# Editing a nanobody against a YgiT-type zinc finger protein

The target is a YgiT-type zinc finger domain-containing protein from unclassified Spirochaetota.

Target sequence: MNCKCGGVLIDGKSTYRNSSKNFTFILENVPAFKCMRCDEVQYSEATKDKLQKMINRLERDSNEIITGKPSSNLYDY

Starting nanobody, numbered sequentially along the chain: QVQLQESGGGLVQAGGSLRLSCTTSGLTFSDIILSWFRQAPGEEREFVGAIRGKGGITDYADSVKGRFTISRDNAKNTFYLQMNSLKTEDTAVYYCAARYLDPYGFYSNEWYWGQGTQVTVSS

The predicted pose of the binder on its target:
């Protein structure tokens, strides 16, 4: 597997960070692919999918807490 | 603190060979990528090659493949760049750099850089 810069990607761990309007999500020690040439870090499709689901839940729950209004899509919780 | 120190640069004739060293400290028990970069005057810094500190995985720029070899000496915390069949276009300041792969309590993707060593290839 190769980076867009042409470098070889190798297995490592990285800190995932996602900043939203109402929170910053940080997850340490996430399995990742790291480039030998540049700063690129990639995650597997499965890992990205799980992280996105966690982020979506946090966005809904945090907004409900902050606004005092229920989410329009209750079943995603 | 992480520190990297290059040595072994100098003047060499085209076709000749030179071995650079990168002595590391502050990286004990860490899995890293150790990379060599170079920069000629007026040029952007360019990737030369890299090795995984705890493995045999390497990567080389096309311009040096087959001529340059990176190796390591775990007992001395030292990495080497063996440069063979040198050309005048290999003239540059050579830098070693390190990046953690599995940083055990360090969550940075940042590169740590040495100060550089000059290599000059005369025709």
């Amino acid at each position: 597997m190769n980076c867009k810069c042409g470098g070889v990607l190798i297995d490592g761990k990285s800190t995932y960070r996602n900043s939203s309007k109402n929170f910053t999500f940080i997850l340490e020690n996430v399995p990742a692919f790291k480039c030998m040439r540049c700063d690129e870090v990639q995650y597997s499709e499965a890992t990205k999918d799980k992280l996105q689901k966690m982020i979506n839940r946090l966005e809904r729950d945090s907004n409900e807490i902050i606004t005092g209004k229920p989410s329009s899509n209750l079943y995603d919780y | 603190q992480v520190q990297l120190q290059e040595s072994g640069g100098g003047l060499v004739q085209a076709g000749g060979s030179l071995r650079l060293s990168c002595t590391t400290s502050g990286l004990t028990f860490s899995d890293i990528i150790l990379s060599w970069f170079r920069q000629a005057p007026g040029e952007e810094r360019e990737f030369v090659g890299a090795i995984r500190g705890k493995g045999g995985i390497t990567d080389y720029a096309d311009s040096v493949k087959g001529r340059f070899t990176i190796s390591r000496d775990n007992a001395k915390n030292t990495f080497y760049l063996q440069m063979n069949s040198l050309k005048t276009e290999d003239t540059a300041v050579y830098y070693c750099a390190a990046r953690y792969l599995d940083p055990y309590g360090f969550y940075s993707n940042e590169w740590y850089w040495g100060q550089g060593t000059q290599v000059t290839v005369s025709s």

Every structure and binding effect here is a computer prediction, not a measurement.

## Round 1: p.Arg99Met, p.Tyr100Asp, p.Leu101Gln

Flagging p.Arg99Met, p.Tyr100Asp and p.Leu101Gln: probably far looser than the running best, which is the starting nanobody. In the binder's CDR3, Arg99 hydrogen-bonds to the backbone of target Cys35, Cys38 and Asp39, a job methionine's side chain cannot do. Binder Tyr100 makes a backbone hydrogen bond to target Lys34, and binder Leu101 rests on target Ile10 and Lys34. The variant has no reliable pose, so its contacts are unknown.

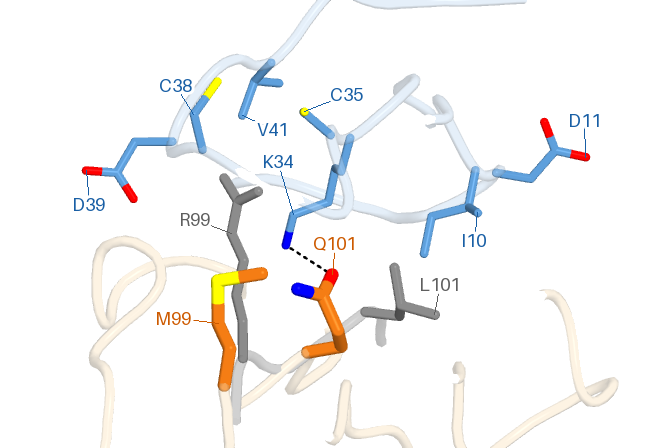
Binder p.Leu101Gln and p.Arg99Met near target Ile10, Lys34, Cys35, Cys38 and Asp39, with old side chains gray, new ones orange and target residues blue. Each close-up shows one of several predicted models, with close polar atoms joined by dashes; only those that persist from model to model count as bonds in the text.

## Round 2: p.Tyr107Trp, p.Asn109Pro

If this binder's CDR3 is edited by p.Tyr107Trp and p.Asn109Pro, it is predicted to bind less strongly. The pose shifts: where Tyr107 lay against target Glu28, tryptophan lies on target Ile10 and Lys34 and hydrogen-bonds to the Asp11 backbone. Binder Asn109's hydrogen bonds to target Ser14 and Lys34 vanish, and proline only grazes target Asp39. That loss may outweigh the gains.

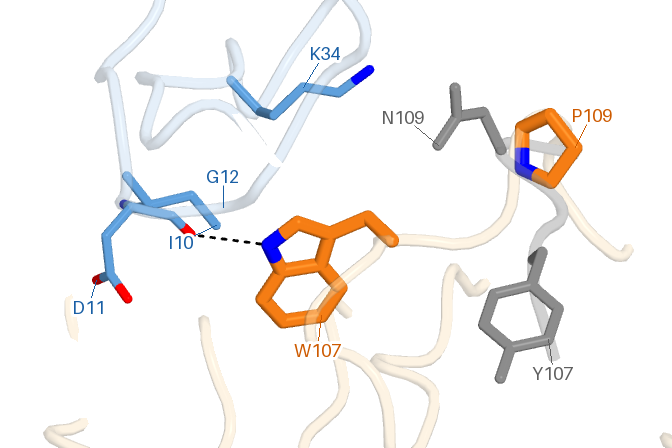
Binder p.Tyr107Trp and p.Asn109Pro near target Ile10, Asp11 and Lys34, with the old binder overlaid on the new pose.

## Round 3: p.Leu101Val, p.Asp102Tyr, p.Tyr107Leu

What p.Leu101Val, p.Asp102Tyr and p.Tyr107Leu do to predicted binding is weaken it sharply. These CDR3 positions originally meet target Ile10, Lys13, Glu28 and Lys34. Smaller side chains at 101 and 107 could loosen the fit, but without a trustworthy pose the cause stays open.

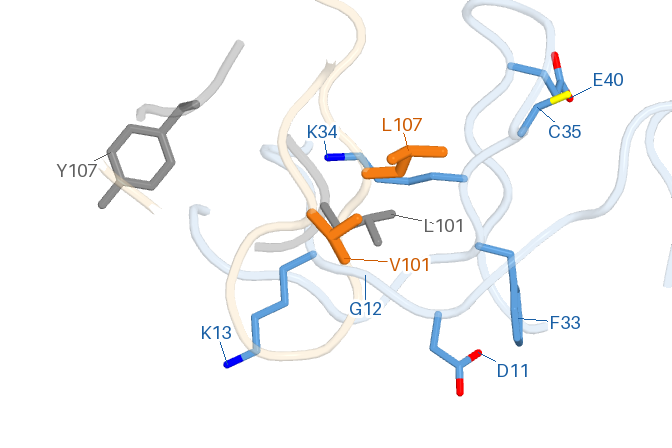
Binder p.Leu101Val and p.Tyr107Leu, overlaid on the earlier pose near target Asp11, Lys13 and Lys34.

## Round 4: p.Ala50Glu, p.Leu101Gly, p.Asn109Met

Flagging p.Ala50Glu, p.Leu101Gly and p.Asn109Met: probably much looser, with no dependable pose. Each is a plausible liability. Glutamate puts a charge where CDR2's Ala50 touches the nonpolar target Met36, glycine removes the side chain resting on target Ile10, and methionine cannot reproduce Asn109's hydrogen bonds to target Ser14 and Lys34.

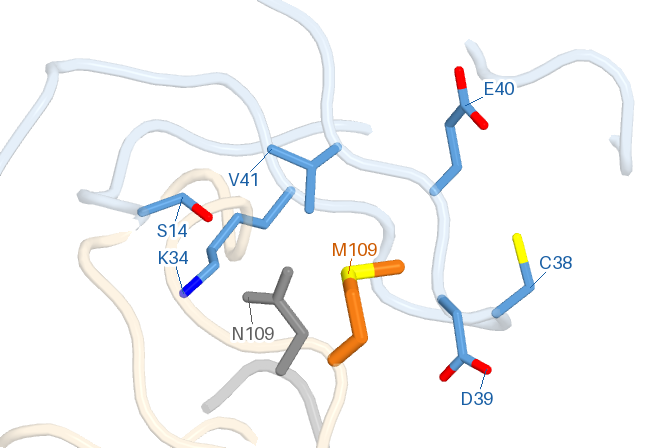
Binder p.Asn109Met, overlaid on the earlier pose near target Ser14, Lys34 and Asp39.

## Round 5: p.Ile33Met, p.Ser35Val

With p.Ile33Met and p.Ser35Val in CDR1, the binder is expected to hold the target far less strongly. Binder Ile33 nestles against target Ile10 and Met36, and binder Ser35 hydrogen-bonds to that methionine's backbone. Valine lacks the hydroxyl and methionine changes the packing shape. Either might explain why no convincing complex emerges.

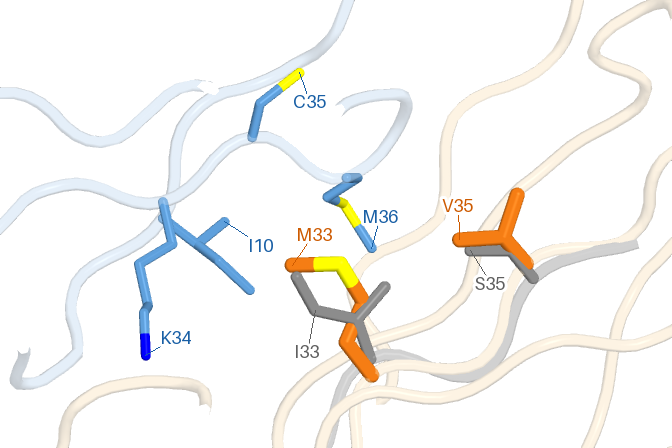
Binder p.Ile33Met and p.Ser35Val, overlaid on the earlier pose near target Ile10 and Met36.

## Round 6: p.Arg52Ile, p.Asp59Gly, p.Arg99Tyr

The predicted effect of p.Arg52Ile, p.Asp59Gly and p.Arg99Tyr is to weaken binding greatly, leaving the pose unresolved. In the binder's CDR2, Arg52 leans on target Ile10, while Asp59 forms a salt bridge with target Arg37 and hydrogen-bonds to the Val8 backbone. Glycine has no side chain for either task, and tyrosine is unlikely to match Arg99's bonds to the target's cysteine-bearing loop.

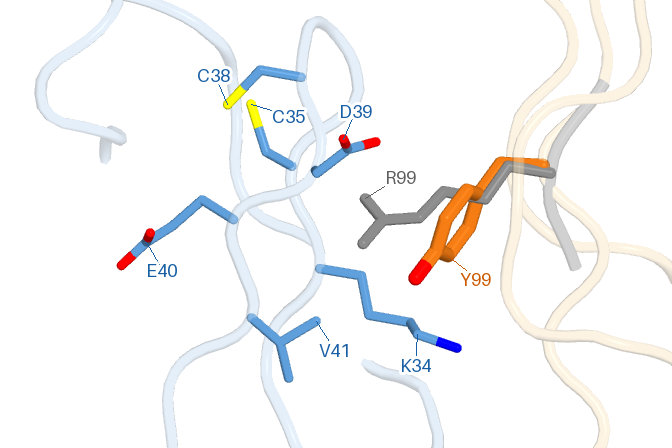
Binder p.Arg99Tyr, overlaid on the earlier pose near target Cys35, Cys38 and Asp39.

## Round 7: p.Ile33Leu, p.Ala50Val, p.Asp59Ser

Flagging p.Ile33Leu, p.Ala50Val and p.Asp59Ser: probably far looser. All three binder positions touch target Met36, so even modest changes of shape may add up. Serine also lacks the charge that pairs with target Arg37. No credible pose is available to separate these explanations.

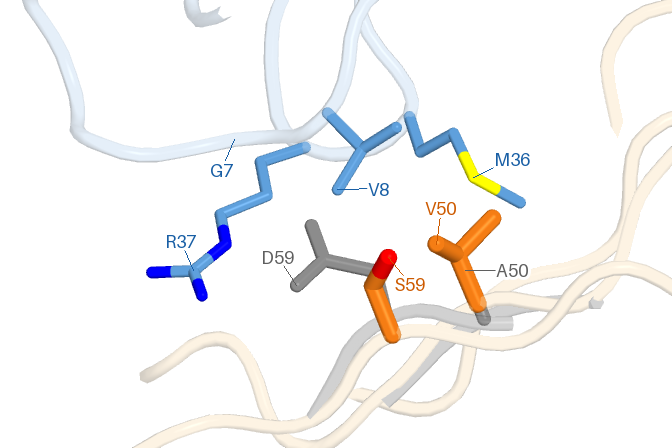
Binder p.Asp59Ser and p.Ala50Val, overlaid on the earlier pose near target Val8, Met36 and Arg37.

## Round 8: p.Ile33Val, p.Phe106Tyr, p.Tyr107Trp

If the binder receives p.Ile33Val, p.Phe106Tyr and p.Tyr107Trp, it is predicted to bind more strongly. This variant becomes the running best.

CDR3's Phe106 had no consistent contact. In the shifted pose, tyrosine sits against target Lys13, Ser14 and Asn29 and hydrogen-bonds to Thr15 and the Asn29 backbone. A ring with a hydroxyl seems suited to this polar patch. Binder Trp107 leaves target Glu28 for Ile10, Lys34 and the Asp11 backbone, as in round 2, while binder Val33 now only brushes target Ile10 and Met36. Binder Arg52 and Arg99 gain salt bridges to target Asp11 and Asp39, respectively.

The tryptophan and both bridges also appear in round 2, so they do not guarantee a gain. Tyr106 or the retained Asn109 may matter, but neither is isolated.

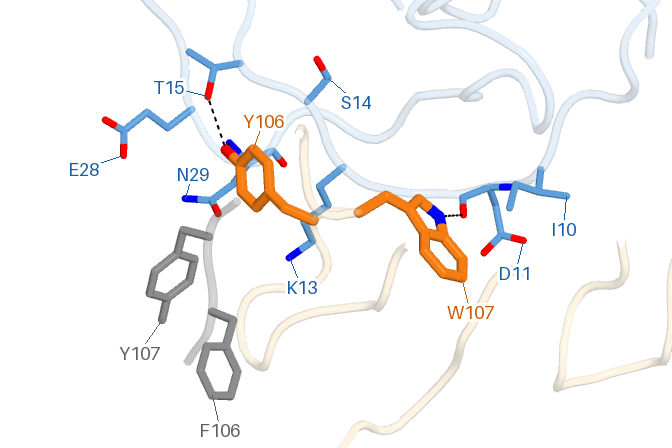
Binder p.Tyr107Trp and p.Phe106Tyr near target Ile10, Asp11, Lys13, Thr15 and Asn29, with the old binder overlaid on the new pose.

## Round 9: p.Arg99Met, p.Gly105Trp

What p.Arg99Met and p.Gly105Trp do to modelled binding is weaken it severely. Methionine packs against target Lys34, removing an awkward pairing of positive charges, but forfeits the salt bridge to target Asp39 and the bond to the Cys38 backbone. CDR3's Trp105 keeps glycine's backbone bond to target Lys13 and adds packing there. The extra nonpolar contact apparently fails to compensate.

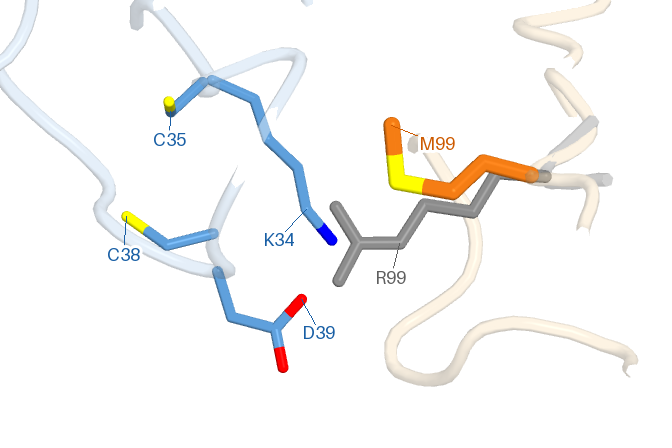
Binder p.Arg99Met near target Lys34, Cys35, Cys38 and Asp39.

## Round 10: p.Arg52Leu, p.Thr58Leu, p.Tyr106Phe

Flagging p.Arg52Leu, p.Thr58Leu and p.Tyr106Phe: probably much looser than the running best, with the pose uncertain. Leucine at 52 cannot pair with target Asp11, and phenylalanine lacks the hydroxyl to offer target Thr15 and Asn29. CDR2's Thr58 only skims target Val8, making it a less obvious suspect.

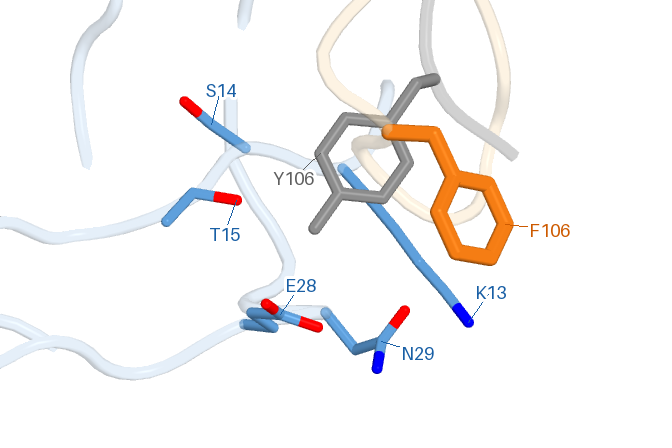
Binder p.Tyr106Phe, overlaid on the earlier pose near target Lys13, Thr15 and Asn29.

## Round 11: p.Gly105Ser, p.Tyr106Trp

Edited by p.Gly105Ser and p.Tyr106Trp, the binder is expected to bind less strongly. The pose moves, and Ser105 gives up glycine's backbone bond to target Lys13, just brushing Glu28. Binder Trp106 trades tyrosine's hydrogen bonds for ones to target Arg17 and Glu28, resting on Thr15, Ile26 and Glu28. The larger ring may not fit the tyrosine's site, though serine could also redirect the loop.

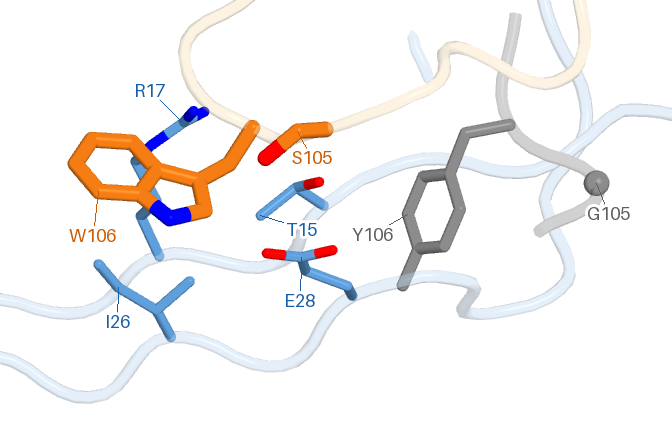
Binder p.Tyr106Trp and p.Gly105Ser near target Thr15, Arg17, Ile26 and Glu28, with the old binder overlaid on the new pose.

## Round 12: p.Ile57Asn, p.Asp59Gln, p.Arg99Leu

Together, p.Ile57Asn, p.Asp59Gln and p.Arg99Leu weaken predicted binding greatly and yield no reliable pose. CDR2's Ile57 has only glancing contact with target Val8, Ile10 and Met36. The likelier cost is neutralizing binder positions 59 and 99, whose charges pair with target Arg37 and Asp39, respectively.

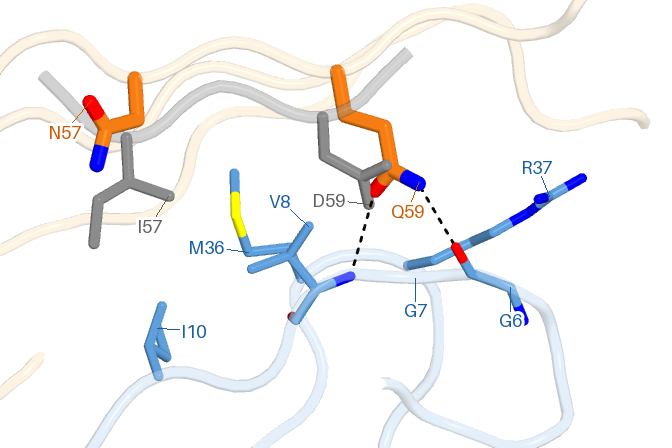
Binder p.Asp59Gln and p.Ile57Asn near target Val8, Ile10, Met36 and Arg37.

## Round 13: p.Leu101Met, p.Trp111Tyr

Flagging p.Leu101Met and p.Trp111Tyr, both in CDR3: probably tighter than the running best, which this variant replaces. Binder Leu101 had by now lost steady contact, and methionine lightly touches target Asp11 and Gly12. Tyrosine grazes target Met36 and Arg37, as tryptophan did. Binder Arg99 regains its hydrogen bond to the target Cys35 backbone, hinting at better loop seating, but these small changes do not clearly explain the gain.

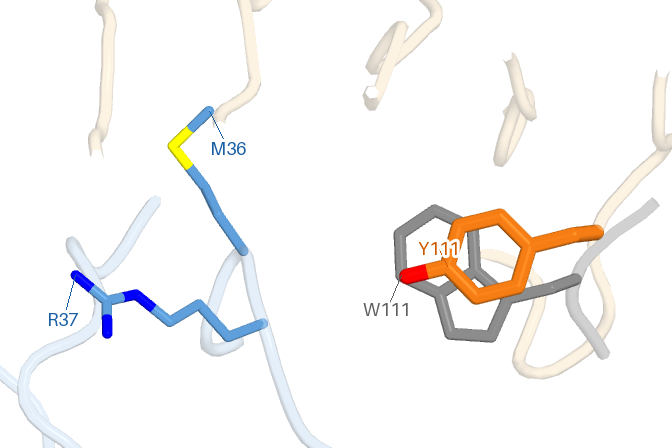
Binder p.Trp111Tyr near target Met36 and Arg37.

## Round 14: p.Met101Phe, p.Tyr104Asn

If p.Met101Phe and p.Tyr104Asn are added, the binder is predicted to bind far less strongly. Phenylalanine reaches target Ile10, while CDR3's position 104 keeps a faint touch on target Lys13 and loses Asn29. Elsewhere, binder Arg52 and Trp107 lose their bonds to target Asp11, and binder Arg99 its bond to target Cys35. The rigid ring may be disturbing better-placed neighbours.

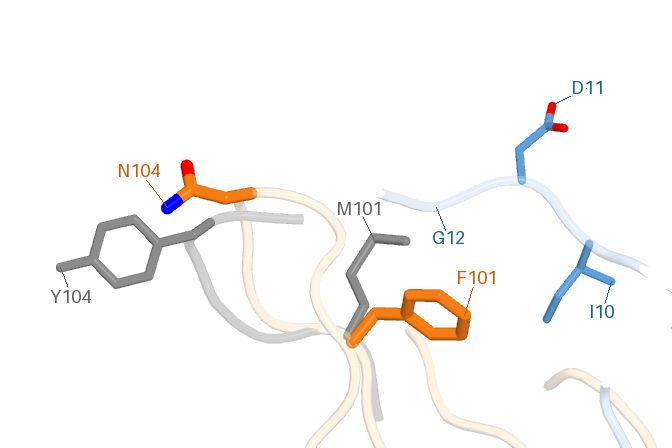
Binder p.Met101Phe and p.Tyr104Asn near target Ile10, Asp11 and Gly12.

## Round 15: p.Asp59Thr, p.Tyr104Arg, p.Tyr106Asn

What p.Asp59Thr, p.Tyr104Arg and p.Tyr106Asn do to computed binding is weaken it. Binder Arg104 gains a salt bridge to target Glu28 and a backbone bond to Lys13. Binder Asn106 hydrogen-bonds to target Ser14 and Asn29, but not Thr15. Threonine still rests on target Val8 and Met36, yet loses the Val8 hydrogen bond and Arg37 salt bridge, and binder Tyr60 also releases target Arg37. These losses plausibly outweigh the new bonds.

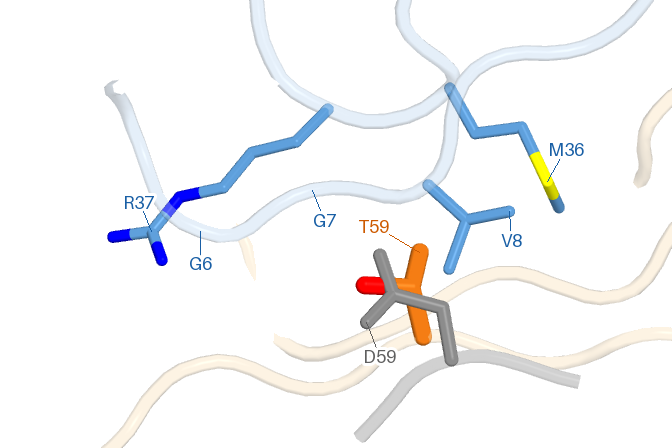
Binder p.Asp59Thr near target Gly7, Val8, Met36 and Arg37.

## Round 16: p.Arg52Ser, p.Tyr104Arg, p.Tyr106Val

Flagging p.Arg52Ser, p.Tyr104Arg and p.Tyr106Val: probably far looser. Binder Arg104 again pairs with target Glu28, but the short Ser52 abandons target Ile10 and Asp11, merely skimming Met36. Valine preserves packing against target Lys13 and Ser14 without tyrosine's hydrogen bonds. Once more, the added salt bridge seems insufficient.

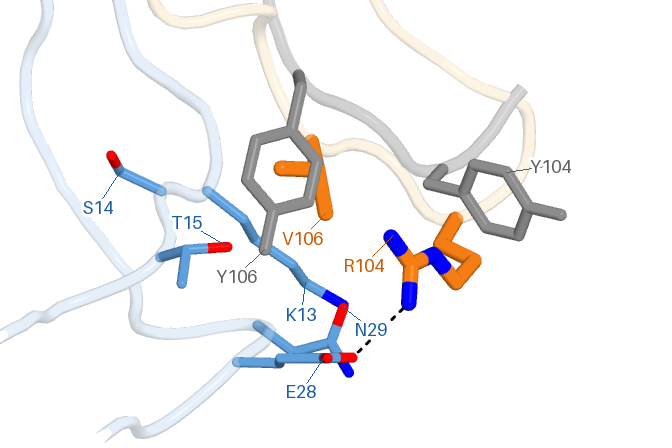
Binder p.Tyr106Val and p.Tyr104Arg near target Lys13, Ser14, Thr15, Glu28 and Asn29.

## Round 17: p.Thr58Val, p.Gly105Asn, p.Tyr106Phe

Given p.Thr58Val, p.Gly105Asn and p.Tyr106Phe, the binder is expected to bind much less strongly, and its pose is unresolved. Valine alters a marginal contact with target Val8. Asparagine may restrict the backbone shape with which Gly105 bonds to target Lys13, and phenylalanine again removes the hydroxyl facing target Thr15 and Asn29.

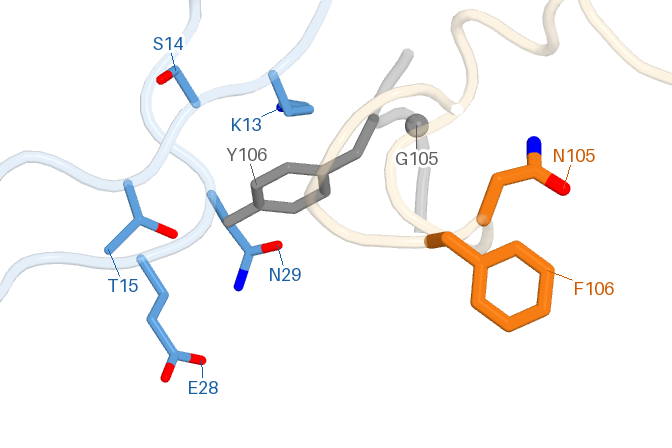
Binder p.Tyr106Phe and p.Gly105Asn, overlaid on the earlier pose near target Lys13, Thr15 and Asn29.

## Round 18: p.Arg52Gln, p.Tyr106Phe

The effect of p.Arg52Gln and p.Tyr106Phe is to weaken predicted binding sharply. Glutamine still lies against target Ile10 but loses the Asp11 salt bridge. Phenylalanine settles on target Ser14, Thr15 and Glu28, without the hydrogen bonds to Thr15 and Asn29. Since packing survives at both positions, the polar groups probably matter, though their shares cannot be separated.

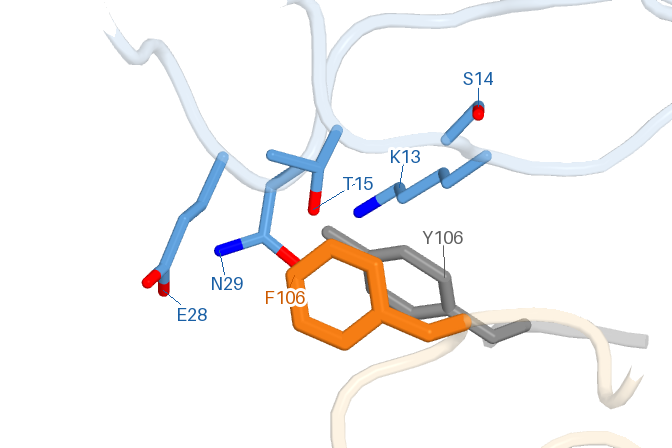
Binder p.Tyr106Phe near target Lys13, Ser14, Thr15, Glu28 and Asn29.

## What this target wants from a binder

The overall best is the round 13 design, carrying p.Ile33Val, p.Leu101Met, p.Phe106Tyr, p.Tyr107Trp and p.Trp111Tyr. It is predicted to bind far better than the starting nanobody, with moderate confidence in the modelled interface.

Its sequence: QVQLQESGGGLVQAGGSLRLSCTTSGLTFSDIVLSWFRQAPGEEREFVGAIRGKGGITDYADSVKGRFTISRDNAKNTFYLQMNSLKTEDTAVYYCAARYMDPYGYWSNEYYWGQGTQVTVSS

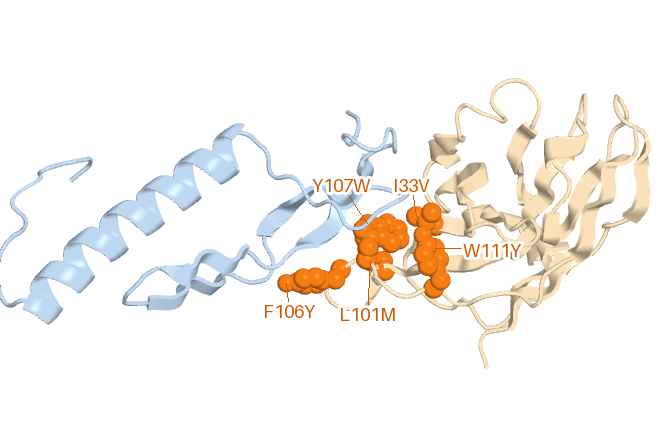
The whole final complex, with the target pale blue, the binder pale orange and side chains that differ from the start as orange spheres.

The predictions favor precisely placed polar groups. The binder wants an acid at 59 for target Arg37 and the Val8 backbone, with framework Phe47 and Tyr60 also holding that target arginine. It wants arginine at 52 for target Asp11 and Ile10, and at 99 for the backbone of target Cys35 and Cys38, despite the nearby positive Lys34.

In the binder's CDR3, they favor tyrosine at 106 for target Thr15 and Asn29, and tryptophan at 107 for target Ile10, Asp11 and Lys34. Gly105 supplies a backbone bond to target Lys13, and Asn109 a hydrogen bond to target Lys34.

The predictions argue against neutralizing binder positions 52, 59 or 99, replacing Gly105 or Tyr106, or trading established hydrogen bonds for extra packing. Every round combines substitutions, so each single-position preference remains an inference.